Engineer: The target is a DUF1330 domain-containing protein from Pseudomonadota, and the binder is a 92-residue minibinder. What does the surface under the binder look like? Here are the sequences we start from.
Target: MGTTEYSREALEAVAETLAEEGPVYMINMVRYRAEADYGEERDLPACSGREAYFERYAPAFAKVAQGEDYSVFFVGNVRGMLASENGESWDDVVIVRYSAFSALRRILESEAYKSEAAPHRGAALADWRFIATTSPFTAG
Starting binder: SERIERILARLRGELLQLARNYEEAAAAGDEDRMRIVKVVFDVNFTQFAYYLRKRQGEDGNPDIDDLEIEDESGLSEEEKAIYAFYRELKAQ

Co-folded model of the target and the binder:
């Protein structure tokens, strides 16, 4: 039921609509697995999905994204769903600011991201929304 | 360059605020908040270390597990404070 992979077609469509490069605020809504699930492909110590996300995925992402202009803009711990569909739940909201959508695209499409970071995201998350936004207020 | 300076200026501001957030979490005894703020600090610090080295004319990517700097003579007081905090977190 959950979605843990982004759509390449959607990535291309968003890239077309952001004709002029400017800051993009990528909104991540995440729900963690109780235990990270690497399948049988990796021999890593057991941990929660949240631990895998923050303690494995985030450092791997930082390593593969060096040289791009980005930073973690916001982390929110979800304390309640005041309006939602039945059964919908999220654990955290993470917003990452990129100087341009092309910076994100280069990271996601890189061999290093796919091999070194993406597996940790897949092991960590039971569900994910990955939403591209721009802001009318950003001065910086 | 101007681009590198703008990036560093933004990161300096963000990292100083994260250091304050960490100290607030520690004063409150909020271990989970400390852990999350540290992760965010480390991610943004990796970017800071990369661009700081570019400003100094260095090539290549630093080892994410050891972002220390040997020569602080070119750093502003704020940049030195950021490195001091990085060292504090690594010592834990």
């Amino acid at each position: 039921m959950g979605t843990t992979e982004y759509s390449r077609e959607a990535l291309e469509a968003v890239a077309e609509t952001l004709a002029e490069e400017g800051p993009v605020y990528m909104i991540n809504m995440v729900r963690y697995r109780a235990e990270a699930d690497y399948g049988e492909e990796r021999d890593l110590p057991a941990c929660s999905g949240r631990e895998a996300y923050f303690e494995r995925y985030a450092p791997a992402f930082a390593k593969v994204a060096q040289g791009e202009d980005y930073s973690v803009f916001f982390v929110g711990n979800v304390r309640g769903m005041l309006a939602s569909e039945n059964g919908e739940s999220w654990d955290d909201v993470v917003i990452v600011r990129y100087s341009a959508f092309s910076a994100l695209r280069r990271i996601l499409e890189s061999e290093a991201y796919k091999s070194e970071a993406a597996p940790h995201r897949g092991a960590a998350l039971a569900d994910w929304r990955f939403i591209a936004t721009t802001s009318p207020f950003t001065a910086g | 360059s101007e681009r590198i300076e703008r990036i560093l200026a933004r990161l300096r501001g963000e990292l100083l605020q994260l250091a304050r957030n960490y100290e607030e979490a520690a004063a409150a005894g909020d271990e989970d908040r400390m852990r999350i703020v540290k992760v965010v600090f480390d991610v943004n610090f990796t970017q800071f270390a990369y661009y700081l080295r570019k400003r100094q004319g260095e090539d290549g990517n630093p080892d994410i597990d050891d972002l220390e700097i040997e020569d602080e003579s070119g750093l502003s007081e704020e940049e030195k404070a950021i490195y001091a905090f990085y060292r504090e977190l690594k010592a834990q």

Analyst: It is a greasy patch with a charged rim. The target's F54, A58, A62, Y70 and V72 form the patch; its R50, E55, K63, E68, D69 and R97 supply charge around it. The binder lays two helices there. On helix 2, V39, V40 and V43 cover the patch, D32 pairs with the target's R50, and N44, Q47 and Y51 bond to its backbone. On helix 1, I7 and R10 meet the target's D69, and E14 bonds to its S71. All structures and binding effects here are computed, not measured.

Engineer: Trial 1 is Y to F at position 51, on helix 2. After this change, does the binder bind the target more or less avidly?

Analyst: More avidly, by prediction, so F51 joins the baseline. Y51 hydrogen-bonds to the backbone of the target's G67 and E68 and rests against both. F51 gives up the bonds but keeps the packing. Perhaps shedding the hydroxyl's water costs more than its bonds repay.

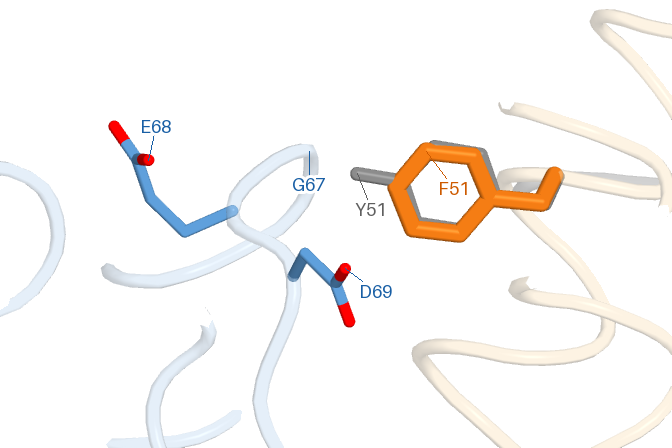
Close-up of Y to F at position 51, old side chain gray, new one orange, with the target's G67, E68 and D69 in blue. Only one of the repeated predictions is pictured each time, with dashes for its possible hydrogen bonds; the text follows the consensus of the predictions, so the two can differ.

Engineer: Trial 2 makes three changes on helix 1: I to L at position 7, R to Y at position 10 and L to V at position 11. Is this variant a weaker or stronger partner for the target?

Analyst: Much weaker, the model predicts; the baseline stands. L7 still packs on the target's D69, and position 11 is marginal before and after. R10 has a salt bridge with D69 and a hydrogen bond to S71; Y10 has neither, and lies against the target's R97 and G140. The binder's E14 and D32 also lose their polar contacts. A likely reason is that tyrosine has no positive charge to offer D69, though the three changes can't be separated.

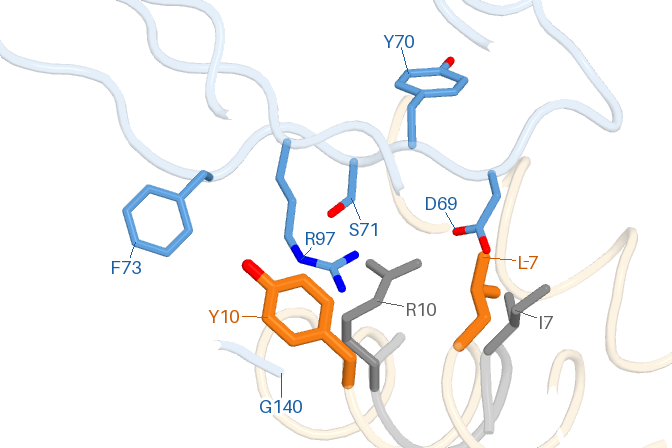
Close-up of R to Y at position 10 and I to L at position 7, with the target's D69, Y70, S71, F73, R97 and G140.

Engineer: Trial 3 combines R to H at position 10, E to D at position 14 and V to A at position 43. Should it be considered a gain-of-binding variant?

Analyst: No, it is predicted to lose a great deal of binding, and the baseline is kept. H10 drops the salt bridge with the target's D69, and D14 no longer bonds to its S71. On helix 2, V43 sits among the target's A58, A62, Y70 and V72, where A43 makes only slight contact. Lost charge pairing and lost greasy bulk could both contribute; the trial can't apportion them.

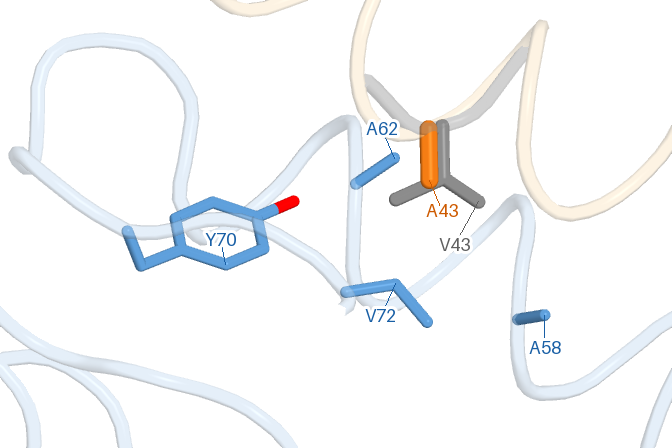
Close-up of V to A at position 43, with the target's A58, A62, Y70 and V72.

Engineer: Trial 4 has R to L at position 10, R to K at position 35, V to A at position 39 and F to A at position 51. Rate it as positive, negative or null for affinity.

Analyst: Strongly negative, most likely, so nothing carries forward. K35 gains salt bridges with the target's E51 and E55, and A39 still touches F54. But L10 and A51 have no lasting contact, and the whole binder settles differently on the target. It may be that one new charge pair can't make up for the lost anchors, but the shift blurs any single cause.

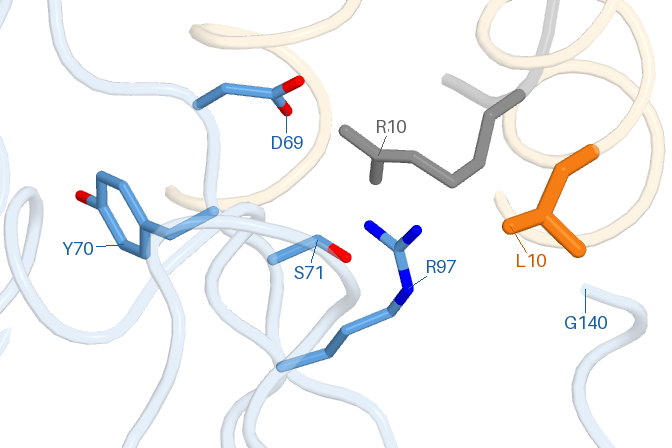
Close-up of R to L at position 10, with the target's D69, Y70, S71, R97 and G140.

Engineer: Trial 5 is a single change on helix 2, N to Y at position 44. Is binding to the target worse or better with it?

Analyst: Much worse, by prediction, and N44 stays in the baseline. Locally Y44 looks fine: it keeps the hydrogen bond to the backbone of the target's V72, still packs on S71 and adds packing on V72. The losses are elsewhere: R10 and E14 no longer bond to S71, and D32 lets go of the target's R50. Tyrosine is far bulkier than asparagine, so it may be disturbing the fit around it.

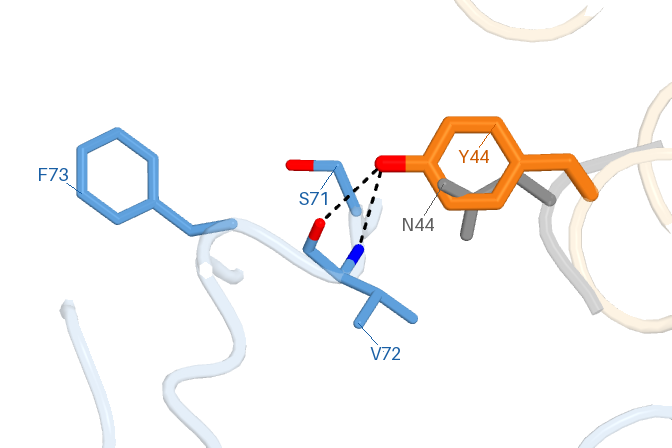
Close-up of N to Y at position 44, with the target's S71, V72 and F73.

Engineer: Trial 6 takes I to V at position 7, R to M at position 10, D to N at position 32 and V to A at position 40. What would you expect that to do to the strength of binding, if anything?

Analyst: Probably weaken it severely; the baseline is unchanged. The model can't place this variant reliably, so its new contacts can't be read. What is at stake is clear from the baseline: I7 and R10 at the target's D69, D32 paired with R50, V40 against V72. Two of the changes remove a charge that faces an opposite one, which plausibly hurts.

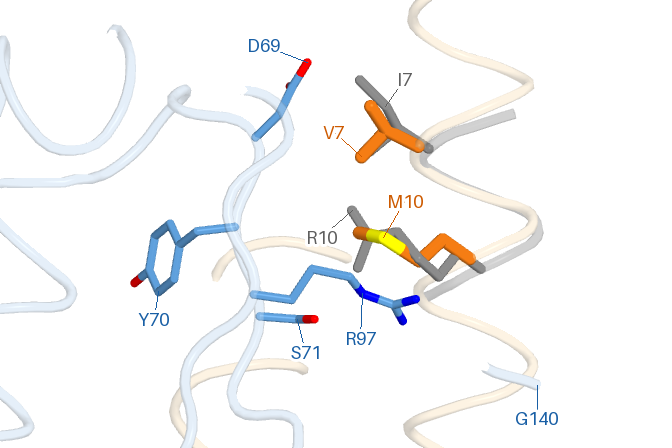
Close-up of R to M at position 10 and I to V at position 7, with the target's D69, Y70, S71, R97 and G140.

Engineer: Trial 7 has I to H at position 7, R to Q at position 10 and D to E at position 32. Does the binder now bind more or less avidly?

Analyst: Less avidly, the prediction says, so the baseline holds. H7 gains a hydrogen bond to the target's D69, and E32 keeps the salt bridge with R50. Q10 bonds to the target's R97 but loses R10's salt bridge with D69. A neutral side chain can't replace that charge pairing, which may be the cost here.

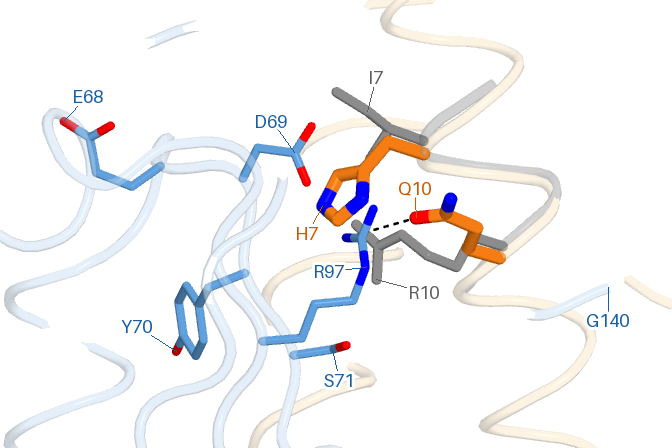
Close-up of R to Q at position 10 and I to H at position 7, with the target's E68, D69, Y70, S71, R97 and G140.

Engineer: Trial 8 is D to E at position 32, N to L at position 61, in a loop, and Y to L at position 83, on helix 3. Weaker or stronger partner?

Analyst: Apparently neither, by prediction, and the changes are not adopted. E32 holds the target's R50 just as D32 does. L61 packs on the target's Q66, while Y50 lets go of that same residue. Position 83 is away from the target either way. Like charge replacing like charge probably explains the calm at position 32.

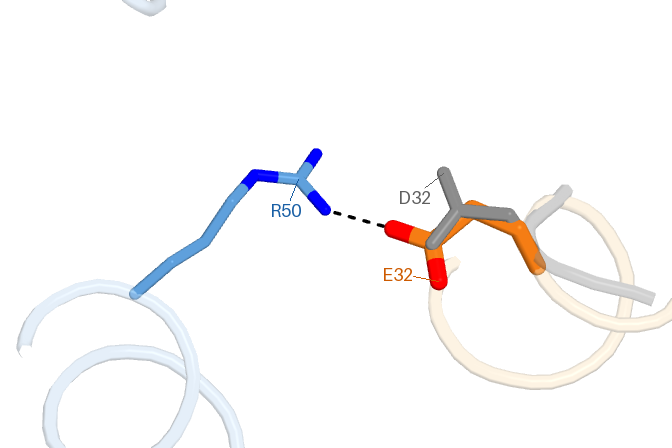
Close-up of D to E at position 32, with the target's R50.

Engineer: Trial 9 places four changes on helix 2: R to Y at position 35, V to I at positions 39 and 40, and T to E at position 46. Is this a gain-of-binding variant?

Analyst: No, it is predicted to lose binding, and the baseline remains. Yet most local contacts hold or grow: Y35 bonds to the target's E55, I40 reaches V75 as well as V72, and E46 bonds to Q66. The one listed loss is V43's packing on V72. The contacts don't really explain the result; added bulk crowding the patch is only a possibility.

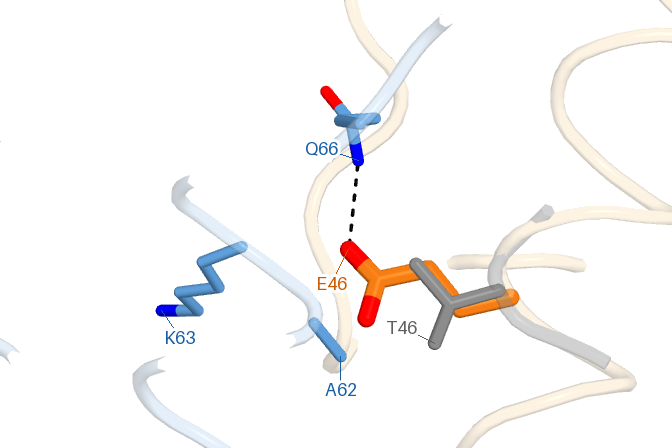
Close-up of T to E at position 46, with the target's A62, K63 and Q66.

Engineer: Trial 10 has E to L at position 14, Q to D at position 47, Y to F at position 50 and F to D at position 51. Positive, negative or null for affinity?

Analyst: Strongly negative, most likely; the baseline stays. Again the predicted placement is too uncertain to read contacts from. In the baseline, Q47 and F51 lie close to the target's E68, with Y50 on Q66 and G67. Bringing two acids near an acidic residue likely invites repulsion, though the other changes may add to the harm.

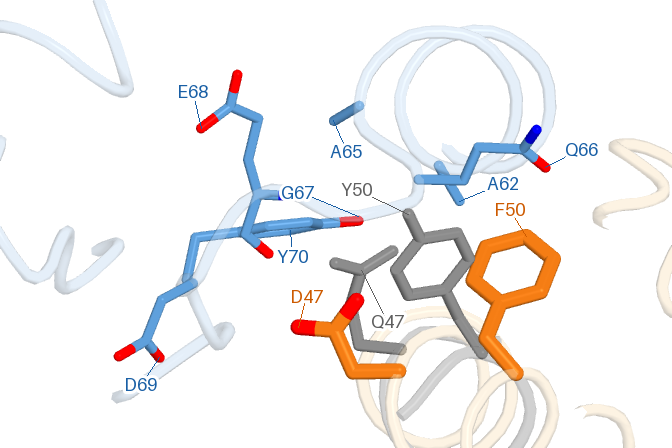
Close-up of Q to D at position 47 and Y to F at position 50, with the target's A62, A65, Q66, G67, E68, D69 and Y70.

Engineer: Trial 11 is D to E at position 32, D to F at position 42 and N to H at position 44. Is binding worse or better?

Analyst: Better, by prediction, and all three changes enter the baseline. E32 keeps its salt bridge with the target's R50, and F42 touches nothing on the target. H44 keeps the bond to the backbone of V72 and adds packing on V72's side. Histidine is smaller than the tyrosine of trial 5, so it may gain that contact without the disruption. Still, the credit can't be assigned to one change.

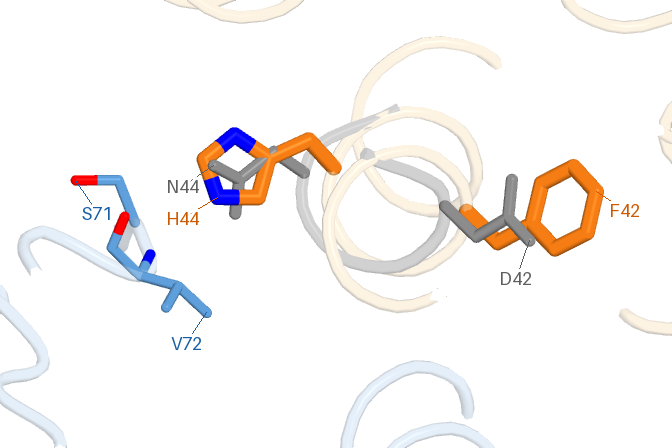
Close-up of N to H at position 44 and D to F at position 42, with the target's S71 and V72.

Engineer: Trial 12 is R to A at position 3, near the start of helix 1. What would you expect it to do to binding, if anything?

Analyst: Probably nothing, so R3 is retained. It only grazes the target's G67 and D69, and A3 reaches neither. A charge held that loosely likely contributes little.

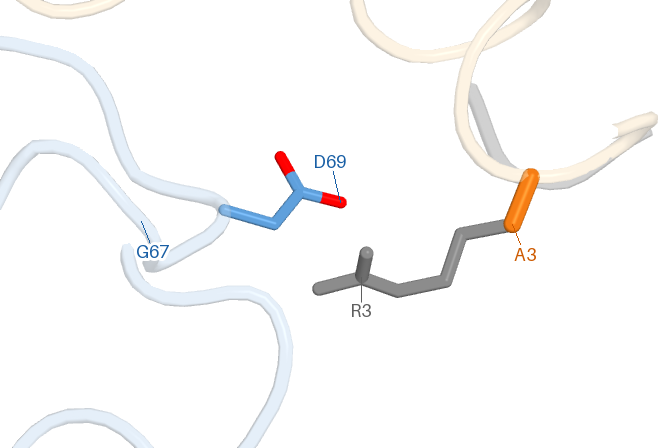
Close-up of R to A at position 3, with the target's G67 and D69.

Engineer: Trial 13 has L to R at position 16, Q to N at position 47, I to S at position 64 and E to R at position 88. More or less avid?

Analyst: More avid, the model predicts, and all four changes join the baseline. N47 hydrogen-bonds to the backbone of the target's G67 and E68, where Q47 bonds to that of E68 and Y70. S64 gives up I64's packing on K63, and the binder's N61 now bonds to Q66. Positions 16 and 88 don't touch the target. The shorter amide may suit this spot, but the trial doesn't isolate it.

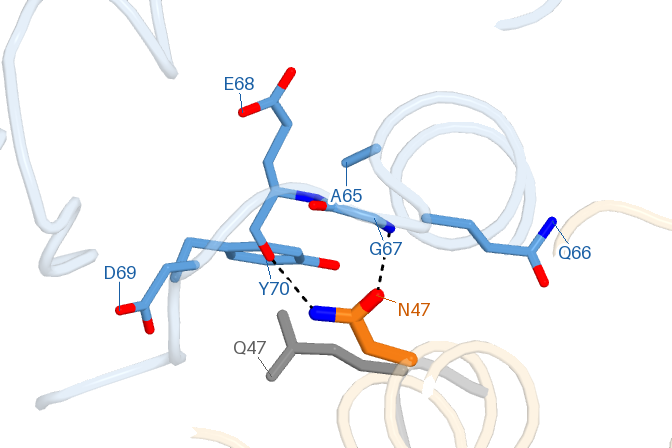
Close-up of Q to N at position 47, with the target's A65, Q66, G67, E68, D69 and Y70.

Engineer: Trial 14 is E to N at position 14, alone. Weaker or stronger partner?

Analyst: Apparently neither, by prediction; E14 stays. It hydrogen-bonds to the target's S71, and N14 merely brushes that residue. The bond seems to be worth little, perhaps because water can satisfy the same groups.

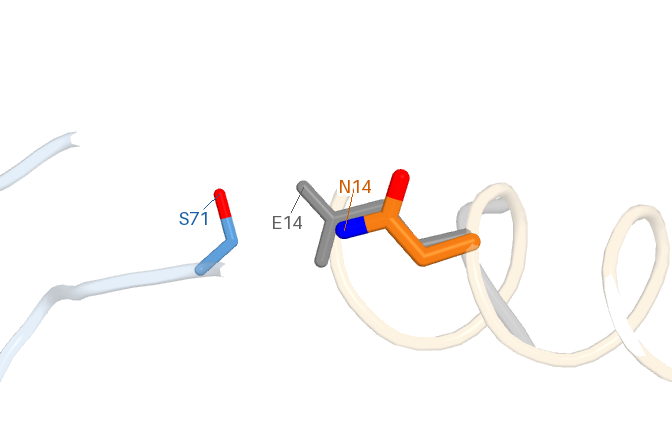
Close-up of E to N at position 14, with the target's S71.

Engineer: Trial 15 has I to A at position 7, E to K at position 32, T to E at position 46 and Y to L at position 50. Does it gain binding?

Analyst: No, it is predicted to lose binding heavily, and the baseline is untouched. The variant has no dependable predicted placement, so only the old contacts are informative. E32 pairs with the target's R50; a lysine there would set positive against positive, a likely part of the trouble. I7, T46 and Y50 also give up side chains that pack on the target.

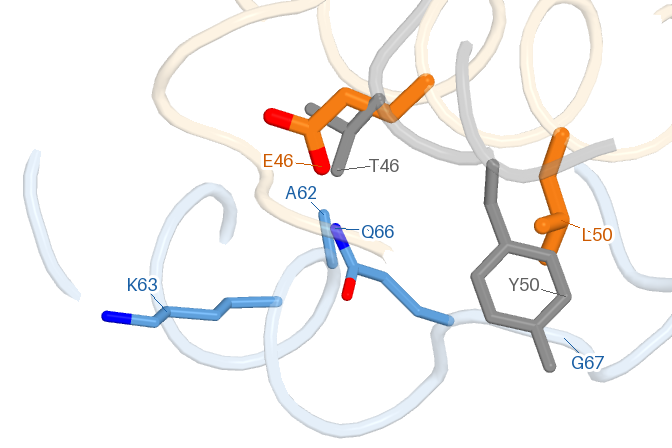
Close-up of T to E at position 46 and Y to L at position 50, with the target's A62, K63, Q66 and G67.

Engineer: Trial 16 is Q to R at position 56, G to R at position 57 and D to S at position 63, around the end of helix 2 and the loop after it. Positive, negative or null?

Analyst: Null, most likely, and the baseline is kept. None of the three positions touches the target before or after. N61 loses its bond to the target's Q66 and D65 its salt bridge with K63, apparently at little cost. Those loop contacts may be too exposed to matter much.

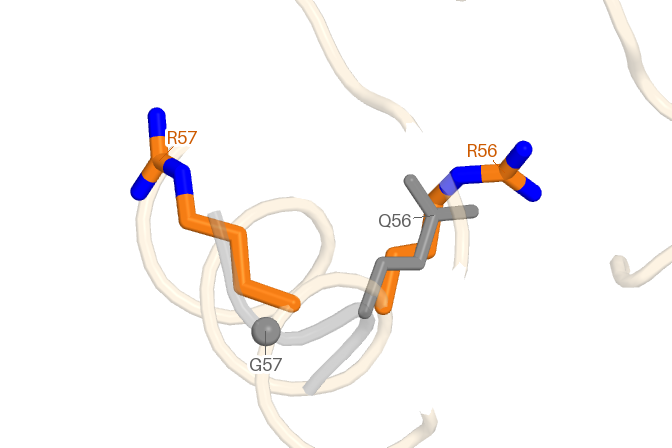
Close-up of Q to R at position 56 and G to R at position 57, with no target residue near enough to be drawn.

Engineer: Trial 17 has T to A at position 46, N to Q at position 47, F to Y at position 51 and N to K at position 61. Worse or better?

Analyst: Worse, by prediction, so none is adopted. A46 barely meets the target's A62 and Q66, and K61 loses its bond to Q66. Q47 bonds to the backbone of Y70 instead of G67 and E68, while Y51 regains bonds to those two. As in trial 1, the tyrosine's extra bonds bring no visible benefit, though four changes at once leave the cause open.

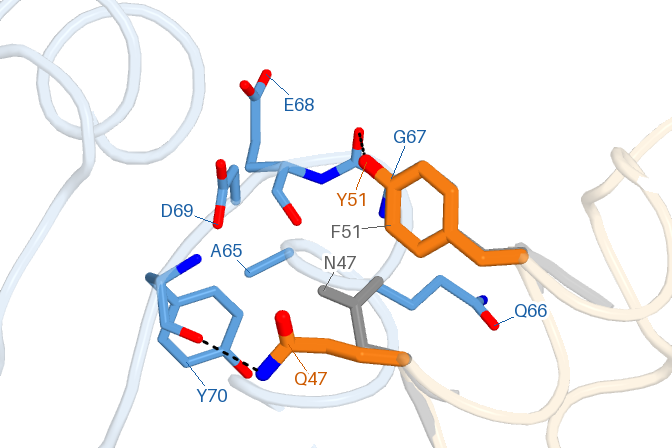
Close-up of N to Q at position 47 and F to Y at position 51, with the target's A65, Q66, G67, E68, D69 and Y70.

Engineer: Which design does that leave as the best?

Analyst: The baseline set in trial 13, predicted to bind far better than the starting design.
Final binder: SERIERILARLRGELRQLARNYEEAAAAGDEERMRIVKVVFFVHFTNFAYFLRKRQGEDGNPDSDDLEIEDESGLSEEEKAIYAFYRRLKAQ

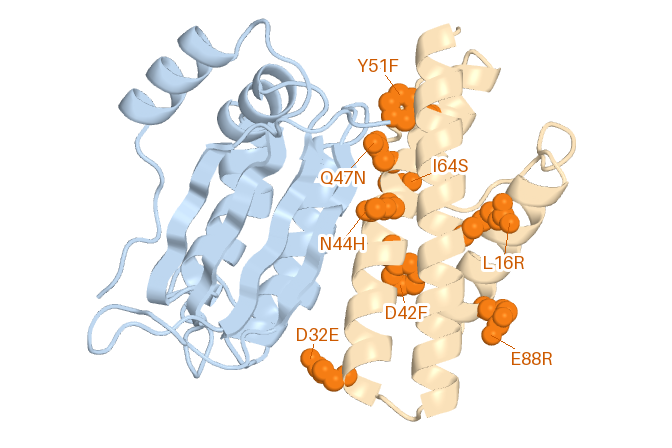
The whole final complex, target pale blue and binder pale orange, with the side chains that differ from the start as orange spheres.

Engineer: What, then, does this target want from a binder?

Analyst: The predictions favor a greasy centre with matched charges at its edge. On helix 2, keep V39, V40 and V43 on the patch around the target's F54, A62 and V72; trials that trim them to alanine, or enlarge V39 and V40, all fare worse, always in company. Keep an acid at position 32 for the target's R50: D and E both serve, while N and K appear only in losing groups.

On helix 1, keep R10 for the target's D69. Every trial that replaces it loses, though never alone. I7 beside it follows the same pattern, with the same doubt.

Near the target's G67 and E68, the clearest lesson is F at position 51, which helps on its own. N47 and H44 arrive in improving groups, so their share is uncertain. Keep T46 and Y50, whose replacements appear only in losing trials.

Avoid tyrosine at position 44, which is harmful by itself, and acids at positions 47 and 51, close to the target's E68. Spend less effort on R3 and E14, where single changes leave predicted binding about the same. And don't just count contacts: trials 5 and 9 add some and still lose.